# Binder variants against flagellar assembly factor FliW

The binder covers a surface of Nitrospinota FliW made mostly of loops, where aromatic and aliphatic side chains lie among scattered charges. All structures and binding outcomes here come from computation, and none from measurement.

Target sequence: MQFETVRFGLIEFDEEDVLEFPVGIYGFEREQRFVLVPFDPNIDCPLQWLQSLTTPGLAFVVTDPYAFMPDYRWSLSLEEERQVDKDGADEISVLIIVTVPDAYTDMTGNFLAPLVINPRTRLARQVVLTTVEYDTRHYLLPDEVRAGAKIAAE

Starting minibinder, 76 residues: GETIAERIARLEYFIRVLEERLAYLEANGEEAIAAIAKFPKEPGPDNSPEPYYKNFLLNIMAMIYLLRWQLAEAKQ

Co-folded model of the target and the binder:
Amino acid sequence: MQFETVRFGLIEFDEEDVLEFPVGIYGFEREQRFVLVPFDPNIDCPLQWLQSLTTPGLAFVVTDPYAFMPDYRWSLSLEEERQVDKDGADEISVLIIVTVPDAYTDMTGNFLAPLVINPRTRLARQVVLTTVEYDTRHYLLPDEVRAGAKIAAE
Amino acid sequence: GETIAERIARLEYFIRVLEERLAYLEANGEEAIAAIAKFPKEPGPDNSPEPYYKNFLLNIMAMIYLLRWQLAEAKQ
Repeated sequence: MQFETVRFGLIEFDEEDVLEFPVGIYGFEREQRFVLVPFDPNIDCPLQWLQSLTTPGLAFVVTDPYAFMPDYRWSLSLEEERQVDKDGADEISVLIIVTVPDAYTDMTGNFLAPLVINPRTRLARQVVLTTVEYDTRHYLLPDEVRAGAKIAAE
Repeated sequence: GETIAERIARLEYFIRVLEERLAYLEANGEEAIAAIAKFPKEPGPDNSPEPYYKNFLLNIMAMIYLLRWQLAEAKQ
């Protein structure tokens, strides 16, 4: 399958690579089909693009929250499990949306509202966690690293 | 499993690949912007190519910095 994108030009992917978000993403509820695009096809990057297959210019930067918060906790309600067609054997993948500002070392992740993906069904949704108090704009890099980066950039 | 030395080598390889891509995009900015401009316009207030190009560079820079941080941790 092929899709023309603003950032990546023509991308090629298999039907099995398509992630279906039946209710979309918060603020983008009509965006229902996405594909993960690596920053480079030859490397395993901690950041990836979640590219819309409806809107060529729409892509979210996403990452594995465990790479930055090893004790990250999340859970799904029964309704949320049904929405991704989870059975008891399924292992659900989790990603968070990353915001990269002009001062890119100040990049943040939305740990409160992860994307959950069932790899077997390719169904996904964004969930807002209710049993934890995570930040929607949590810095990904430690404070000392961010301070050092700003000094070096001057 | 991957040894510490293997992880360091892999991270160094990834950084080099992304730095080469960043350098290419910076050196060929007019071509990159022109390539973006050929895509269909999307609905919205501003579909010019320069903000997309800037955003793309920023995200590559963020990735390189993140990998350098992981590399520094692996060497500790």

Each mutant is made from, and compared with, the reference, meaning the best design so far. Replacements always refer to the binder.

1. How does L58F rate as a modification? Harmful, the prediction says, and it is dropped. Binder Leu58, in helix 3, rests against target Asp102, whereas the mutant has no reliably modelled binding position. The larger, rigid ring may not fit there.

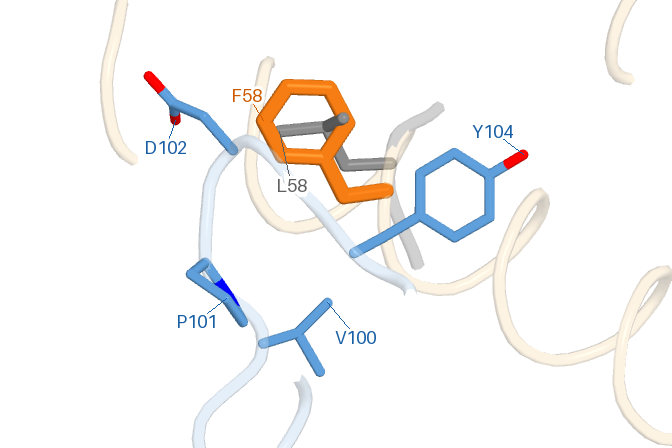
L58F, with the old side chain in gray, the new one in orange, and target Val100, Pro101, Asp102 and Tyr104 in blue. Throughout, dashed lines are the polar contacts of just the one model drawn; a bond that most other predictions lack is treated as absent in the text.

2. Should Y52E+Y65I be prioritized? No, predicted binding falls, and the reference stays. In binder helix 3, Tyr52 touches target Val6 and Gly57, while Tyr65 meets target Tyr104, Thr105, Leu141 and Ala149. The mutant cannot be placed with confidence, and neither replacement can be blamed alone.

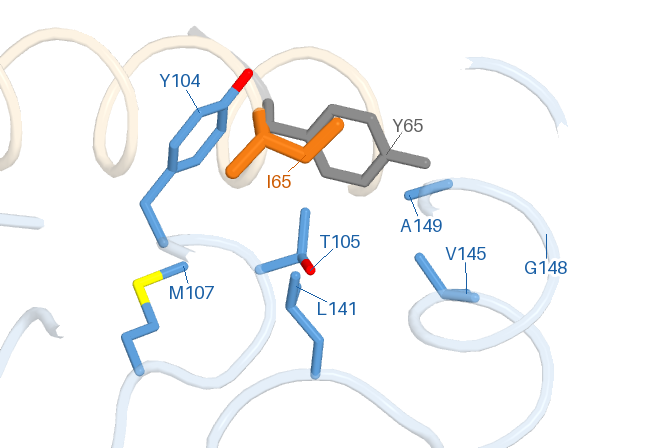
Y65I with target Tyr104, Thr105, Leu141 and Ala149.

3. How does F14T+N59V alter recognition of the target? Modelled recognition improves, making this the reference. In helix 1, binder Thr14 keeps target Ile43 but releases target Asp44, which now pairs with binder Arg10. In helix 3, binder Val59 retains target Trp49 and Val100 and trades target Phe39 for Val61. Valine plausibly suits these nonpolar neighbours better than asparagine, though either replacement could be responsible.

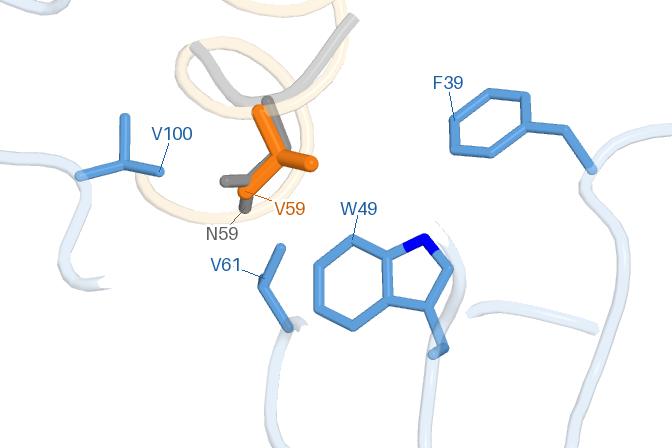
N59V among target Phe39, Trp49, Val61 and Val100.

4. Does N55E strengthen binding? Yes, it is predicted to, and it is carried forward. Binder Asn55, in helix 3, hydrogen-bonds to target Arg7. Glutamate turns this into a salt bridge and also reaches target Trp49, so its charge and length probably both help.

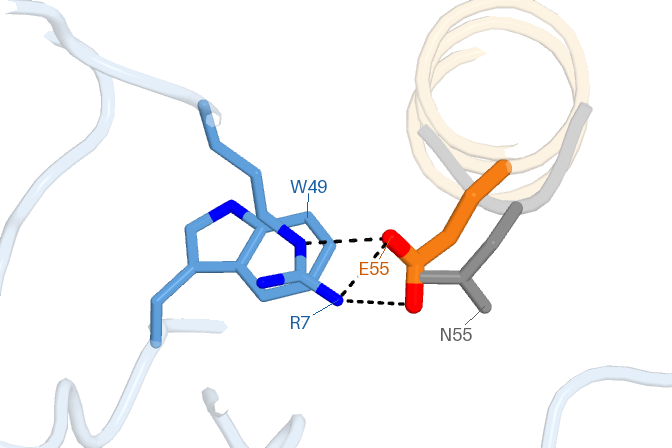
N55E beside target Arg7 and Trp49.

5. Does binding drop with Y52F+K54R? No, computed binding holds steady, and the reference stays. Binder Phe52 touches target Val6 and Arg7 as the tyrosine does, and binder Arg54 preserves the lysine's salt bridge from helix 3 to target Asp102. Keeping the ring and the charge appears sufficient.

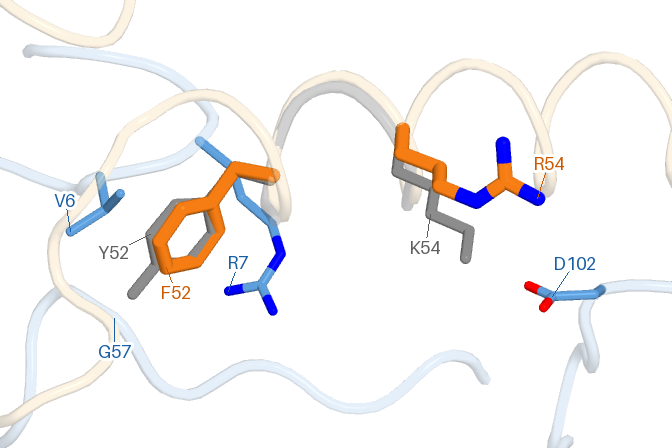
Y52F+K54R with target Val6, Arg7, Gly57 and Asp102.

6. Does L67Q make a weaker binder? Yes, far weaker by prediction, so it is set aside. Binder Leu67, in helix 3, lies against target Pro46, and no dependable complex emerges with glutamine. A polar amide is probably a poor substitute at this hydrophobic contact.

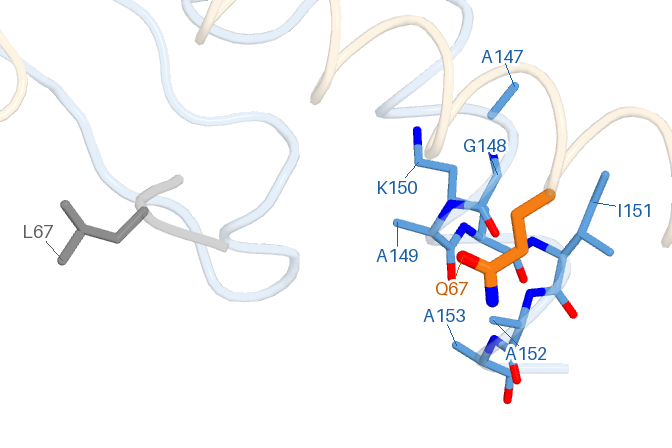
L67Q laid onto the reference's pose, with target residues Ala147 through Ala153.

7. How does R10M rate? Neutral in the model, and it is not kept. Binder Arg10, in helix 1, forms a salt bridge with target Asp44, while methionine finds no lasting partner. That bridge therefore seems dispensable.

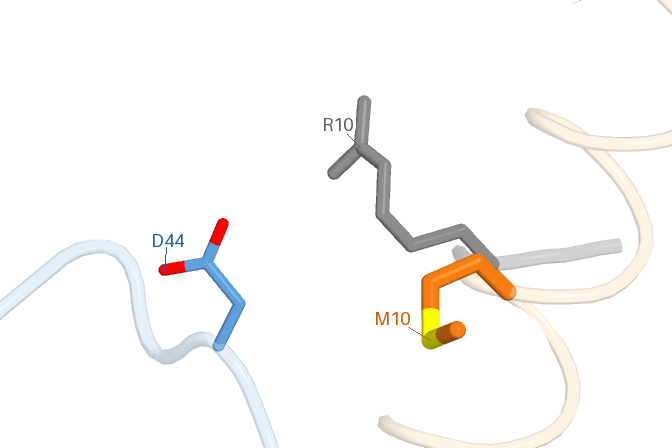
R10M with target Asp44.

8. Should F39Y+P40L be prioritized? Yes, predicted binding rises sharply, and this becomes the reference. Binder position 39, in helix 2, shifts from target Thr5, Val6 and Pro56 to target Glu4, Thr5 and Gly9. In the adjoining loop, binder Leu40 covers target Val6, where proline has no consistent contact, and binder Lys41 gains a salt bridge to target Glu4. Added hydrophobic contact and a freer backbone may contribute, but the credit belongs to the pair.

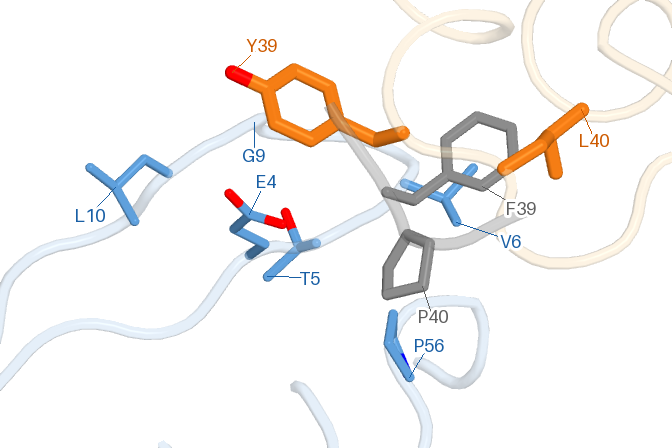
F39Y+P40L with target Glu4, Thr5, Val6, Gly9 and Pro56.

9. How does Y39F+Y52K alter recognition? Computed recognition worsens greatly, and the pair is discarded. Binder Tyr52 lies against target Val6, Arg7 and Gly57; lysine keeps the valine contact but brings a positive charge close to the arginine. Binder Phe39 trades target Thr5 and Gly9 for Val6, and binder Lys41 loses its bridge. Repulsion is a plausible cause, although it is not tested separately.

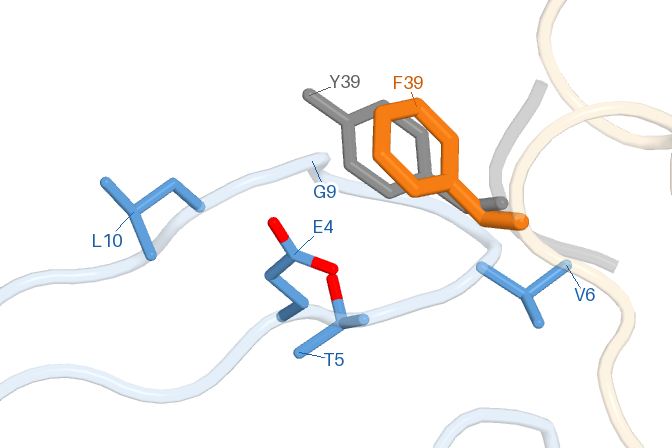
Y39F with target Glu4, Thr5, Val6 and Gly9.

10. Does L66I strengthen binding? Yes, modelled binding is stronger, and the replacement joins the reference. In helix 3, binder Ile66 keeps the leucine's contacts with target Pro46, Phe68 and Met107 and adds target Leu47. Branching nearer the backbone seems to fit this hydrophobic patch better.

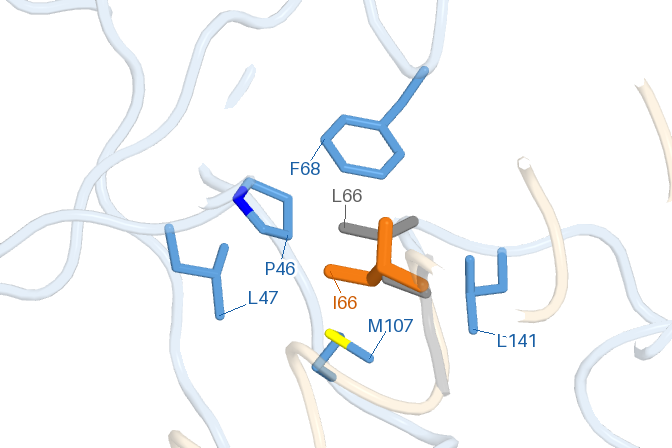
L66I among target Pro46, Leu47, Phe68 and Met107.

11. Does binding drop with L71E? Yes, it is predicted to drop steeply, so leucine stays. Binder Leu71, late in helix 3, touches target Ala152, and the mutant's placement is uncertain. A carboxylate is presumably costly at this nonpolar contact.

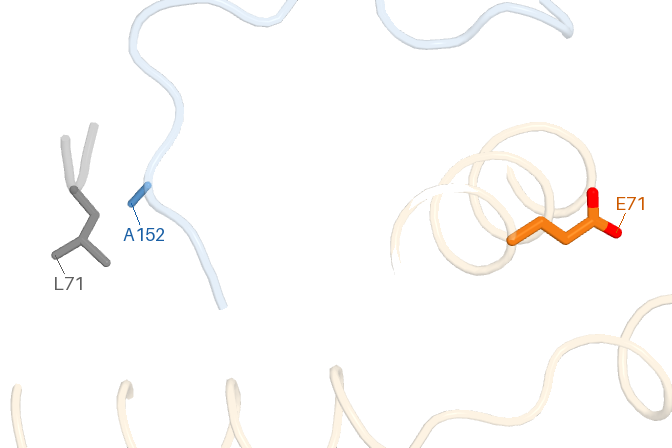
L71E laid onto the reference's pose, with target Ala152.

12. Does R21S+W69T make a weaker binder? Yes, a much weaker one is expected, and the reference stands. Binder Arg21, in helix 1, leans on target Phe39, and binder Trp69, in helix 3, spans target Phe68, Leu141, Pro142 and Val145. The mutant yields no trustworthy arrangement. Both side chains shrink, so lost packing at either could matter.

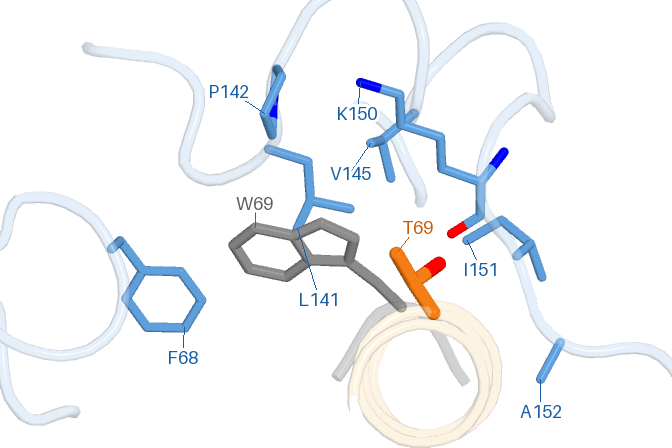
W69T laid onto the reference's pose, with target Phe68, Leu141, Pro142 and Val145.

13. How does I36V rate? Neutral by prediction, and it is not adopted. Either side chain at this helix 2 position only grazes target Val6, so there is probably little to lose.

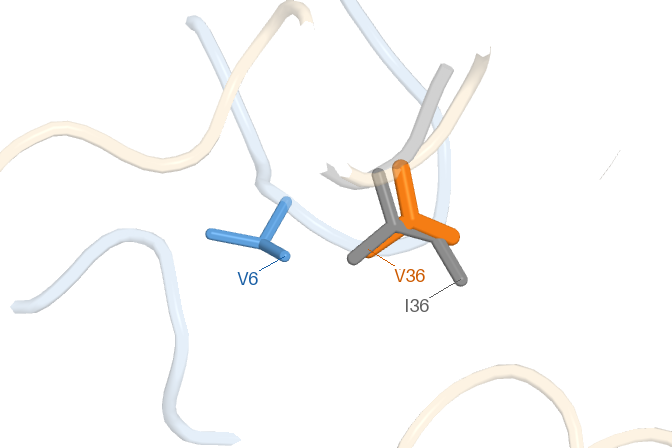
I36V with target Val6.

14. Should Y65V be prioritized? There is no particular reason: computed binding is about the same, and tyrosine stays. Valine still meets target Tyr104, Thr105 and Leu141, but gives up target Ile151 and Val145, including a hydrogen bond to the latter's backbone. Those farther contacts appear optional.

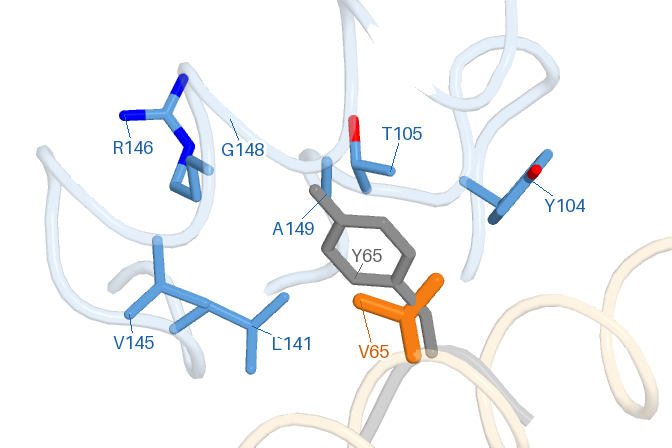
Y65V with target Tyr104, Thr105, Leu141 and Val145.

15. How does Y65E alter recognition? Predicted recognition is essentially unchanged, as is the reference. Of the tyrosine's partners, glutamate retains only target Tyr104 and Thr105. Such tolerance hints that Y52E is the costlier half of mutant 2, though that mutant has a different background.

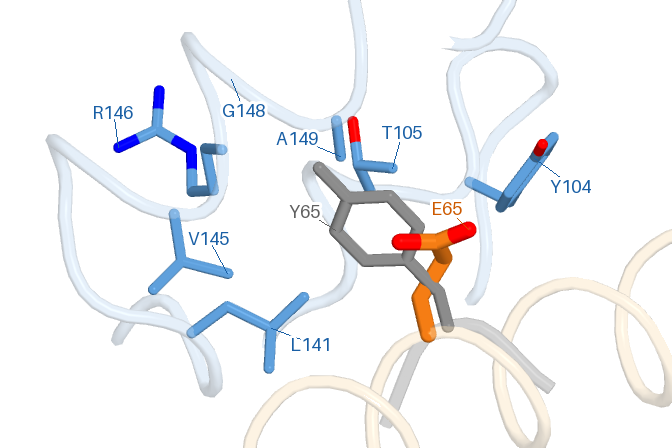
Y65E with target Tyr104, Thr105, Leu141 and Val145.

16. Does Y39T strengthen binding? No, modelled binding stays about level, and it is not kept. Threonine exchanges the ring's contacts with target Glu4, Thr5 and Gly9 for packing against target Val6 and a hydrogen bond to its backbone. One arrangement may compensate for the other.

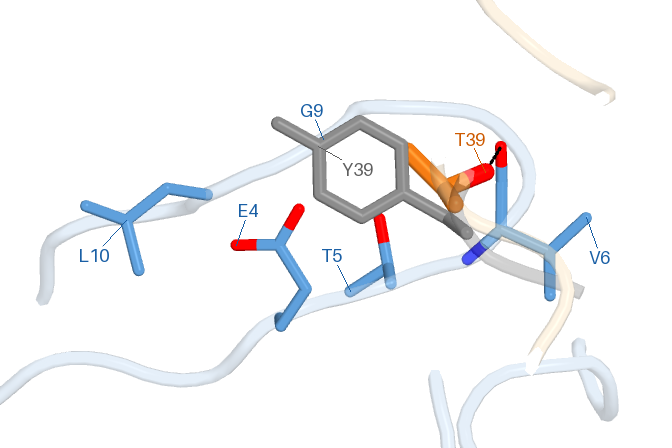
Y39T with target Glu4, Thr5, Val6 and Gly9.

17. Does binding drop with R21E? No, it holds steady in the prediction, and the reference remains. Glutamate loses the arginine's contact with target Phe39 and approaches the similarly charged target Asp40, so the contacts do not explain the result. It does point toward W69T as the likelier problem in mutant 12.

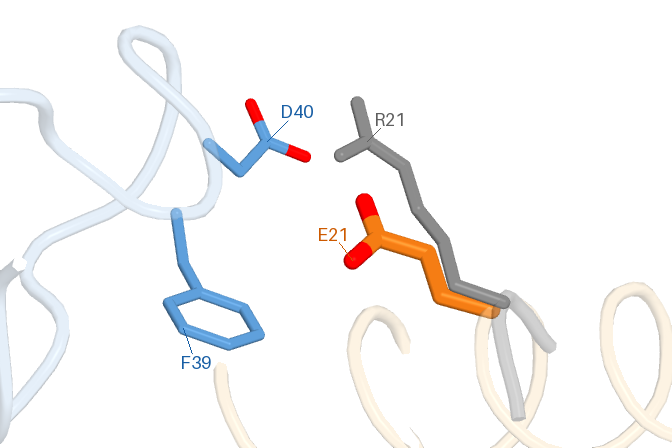
R21E with target Phe39 and Asp40.

18. Does F56R+Y65E make a weaker binder? No, expected binding is about the same, and neither is carried forward. Binder Phe56, in helix 3, rests on target Phe8, whereas arginine merely brushes target Arg7. Binder Glu65 again keeps target Tyr104 and Thr105. Since Y65E alone is neutral, the ring at position 56 seems dispensable too.

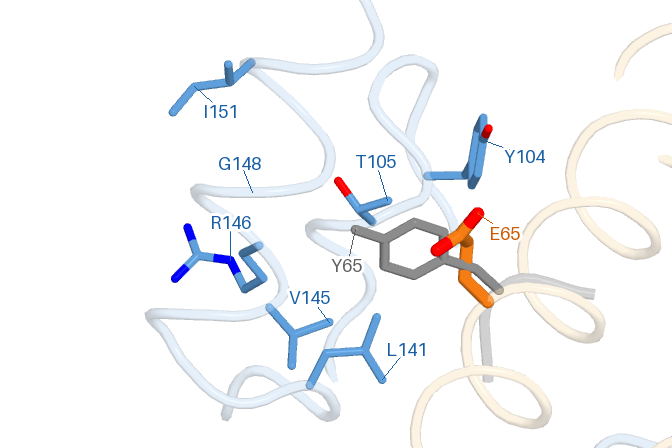
Y65E with target Tyr104, Thr105, Val145 and Ile151.

The best design overall is mutant 10, which carries F14T+F39Y+P40L+N55E+N59V+L66I. Its interface is modelled with confidence, and it is predicted to bind far better than the start.

Final sequence: GETIAERIARLEYTIRVLEERLAYLEANGEEAIAAIAKYLKEPGPDNSPEPYYKEFLLVIMAMIYILRWQLAEAKQ

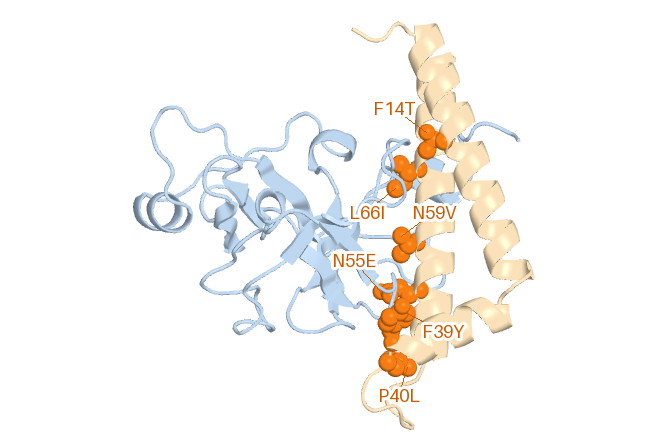
The whole final complex, with the target in pale blue, the binder in pale orange, and side chains that differ from the start as orange spheres.

What does FliW want from a binder? The predictions favor a hydrophobic face on binder helix 3: isoleucine at 66 and leucine at 67 around target Pro46, leucine at 71 against target Ala152, and probably tryptophan at 69 against target Phe68 and Leu141. They also favor glutamate at 55 opposite target Arg7, and probably an aromatic ring at 52, while lysine or arginine serves at 54 opposite target Asp102. Binder Thr14 with Val59, and Tyr39 with Leu40, are supported only as pairs, and threonine does about as well at 39.

Binder positions 10, 21, 36, 56 and 65 each tolerate some change without predicted gain. The models argue against polar or charged replacements for the leucines at 67 and 71 and against phenylalanine at 58. Less certainly, because the evidence comes from double mutants, they disfavor either charge at 52 and a small side chain at 69.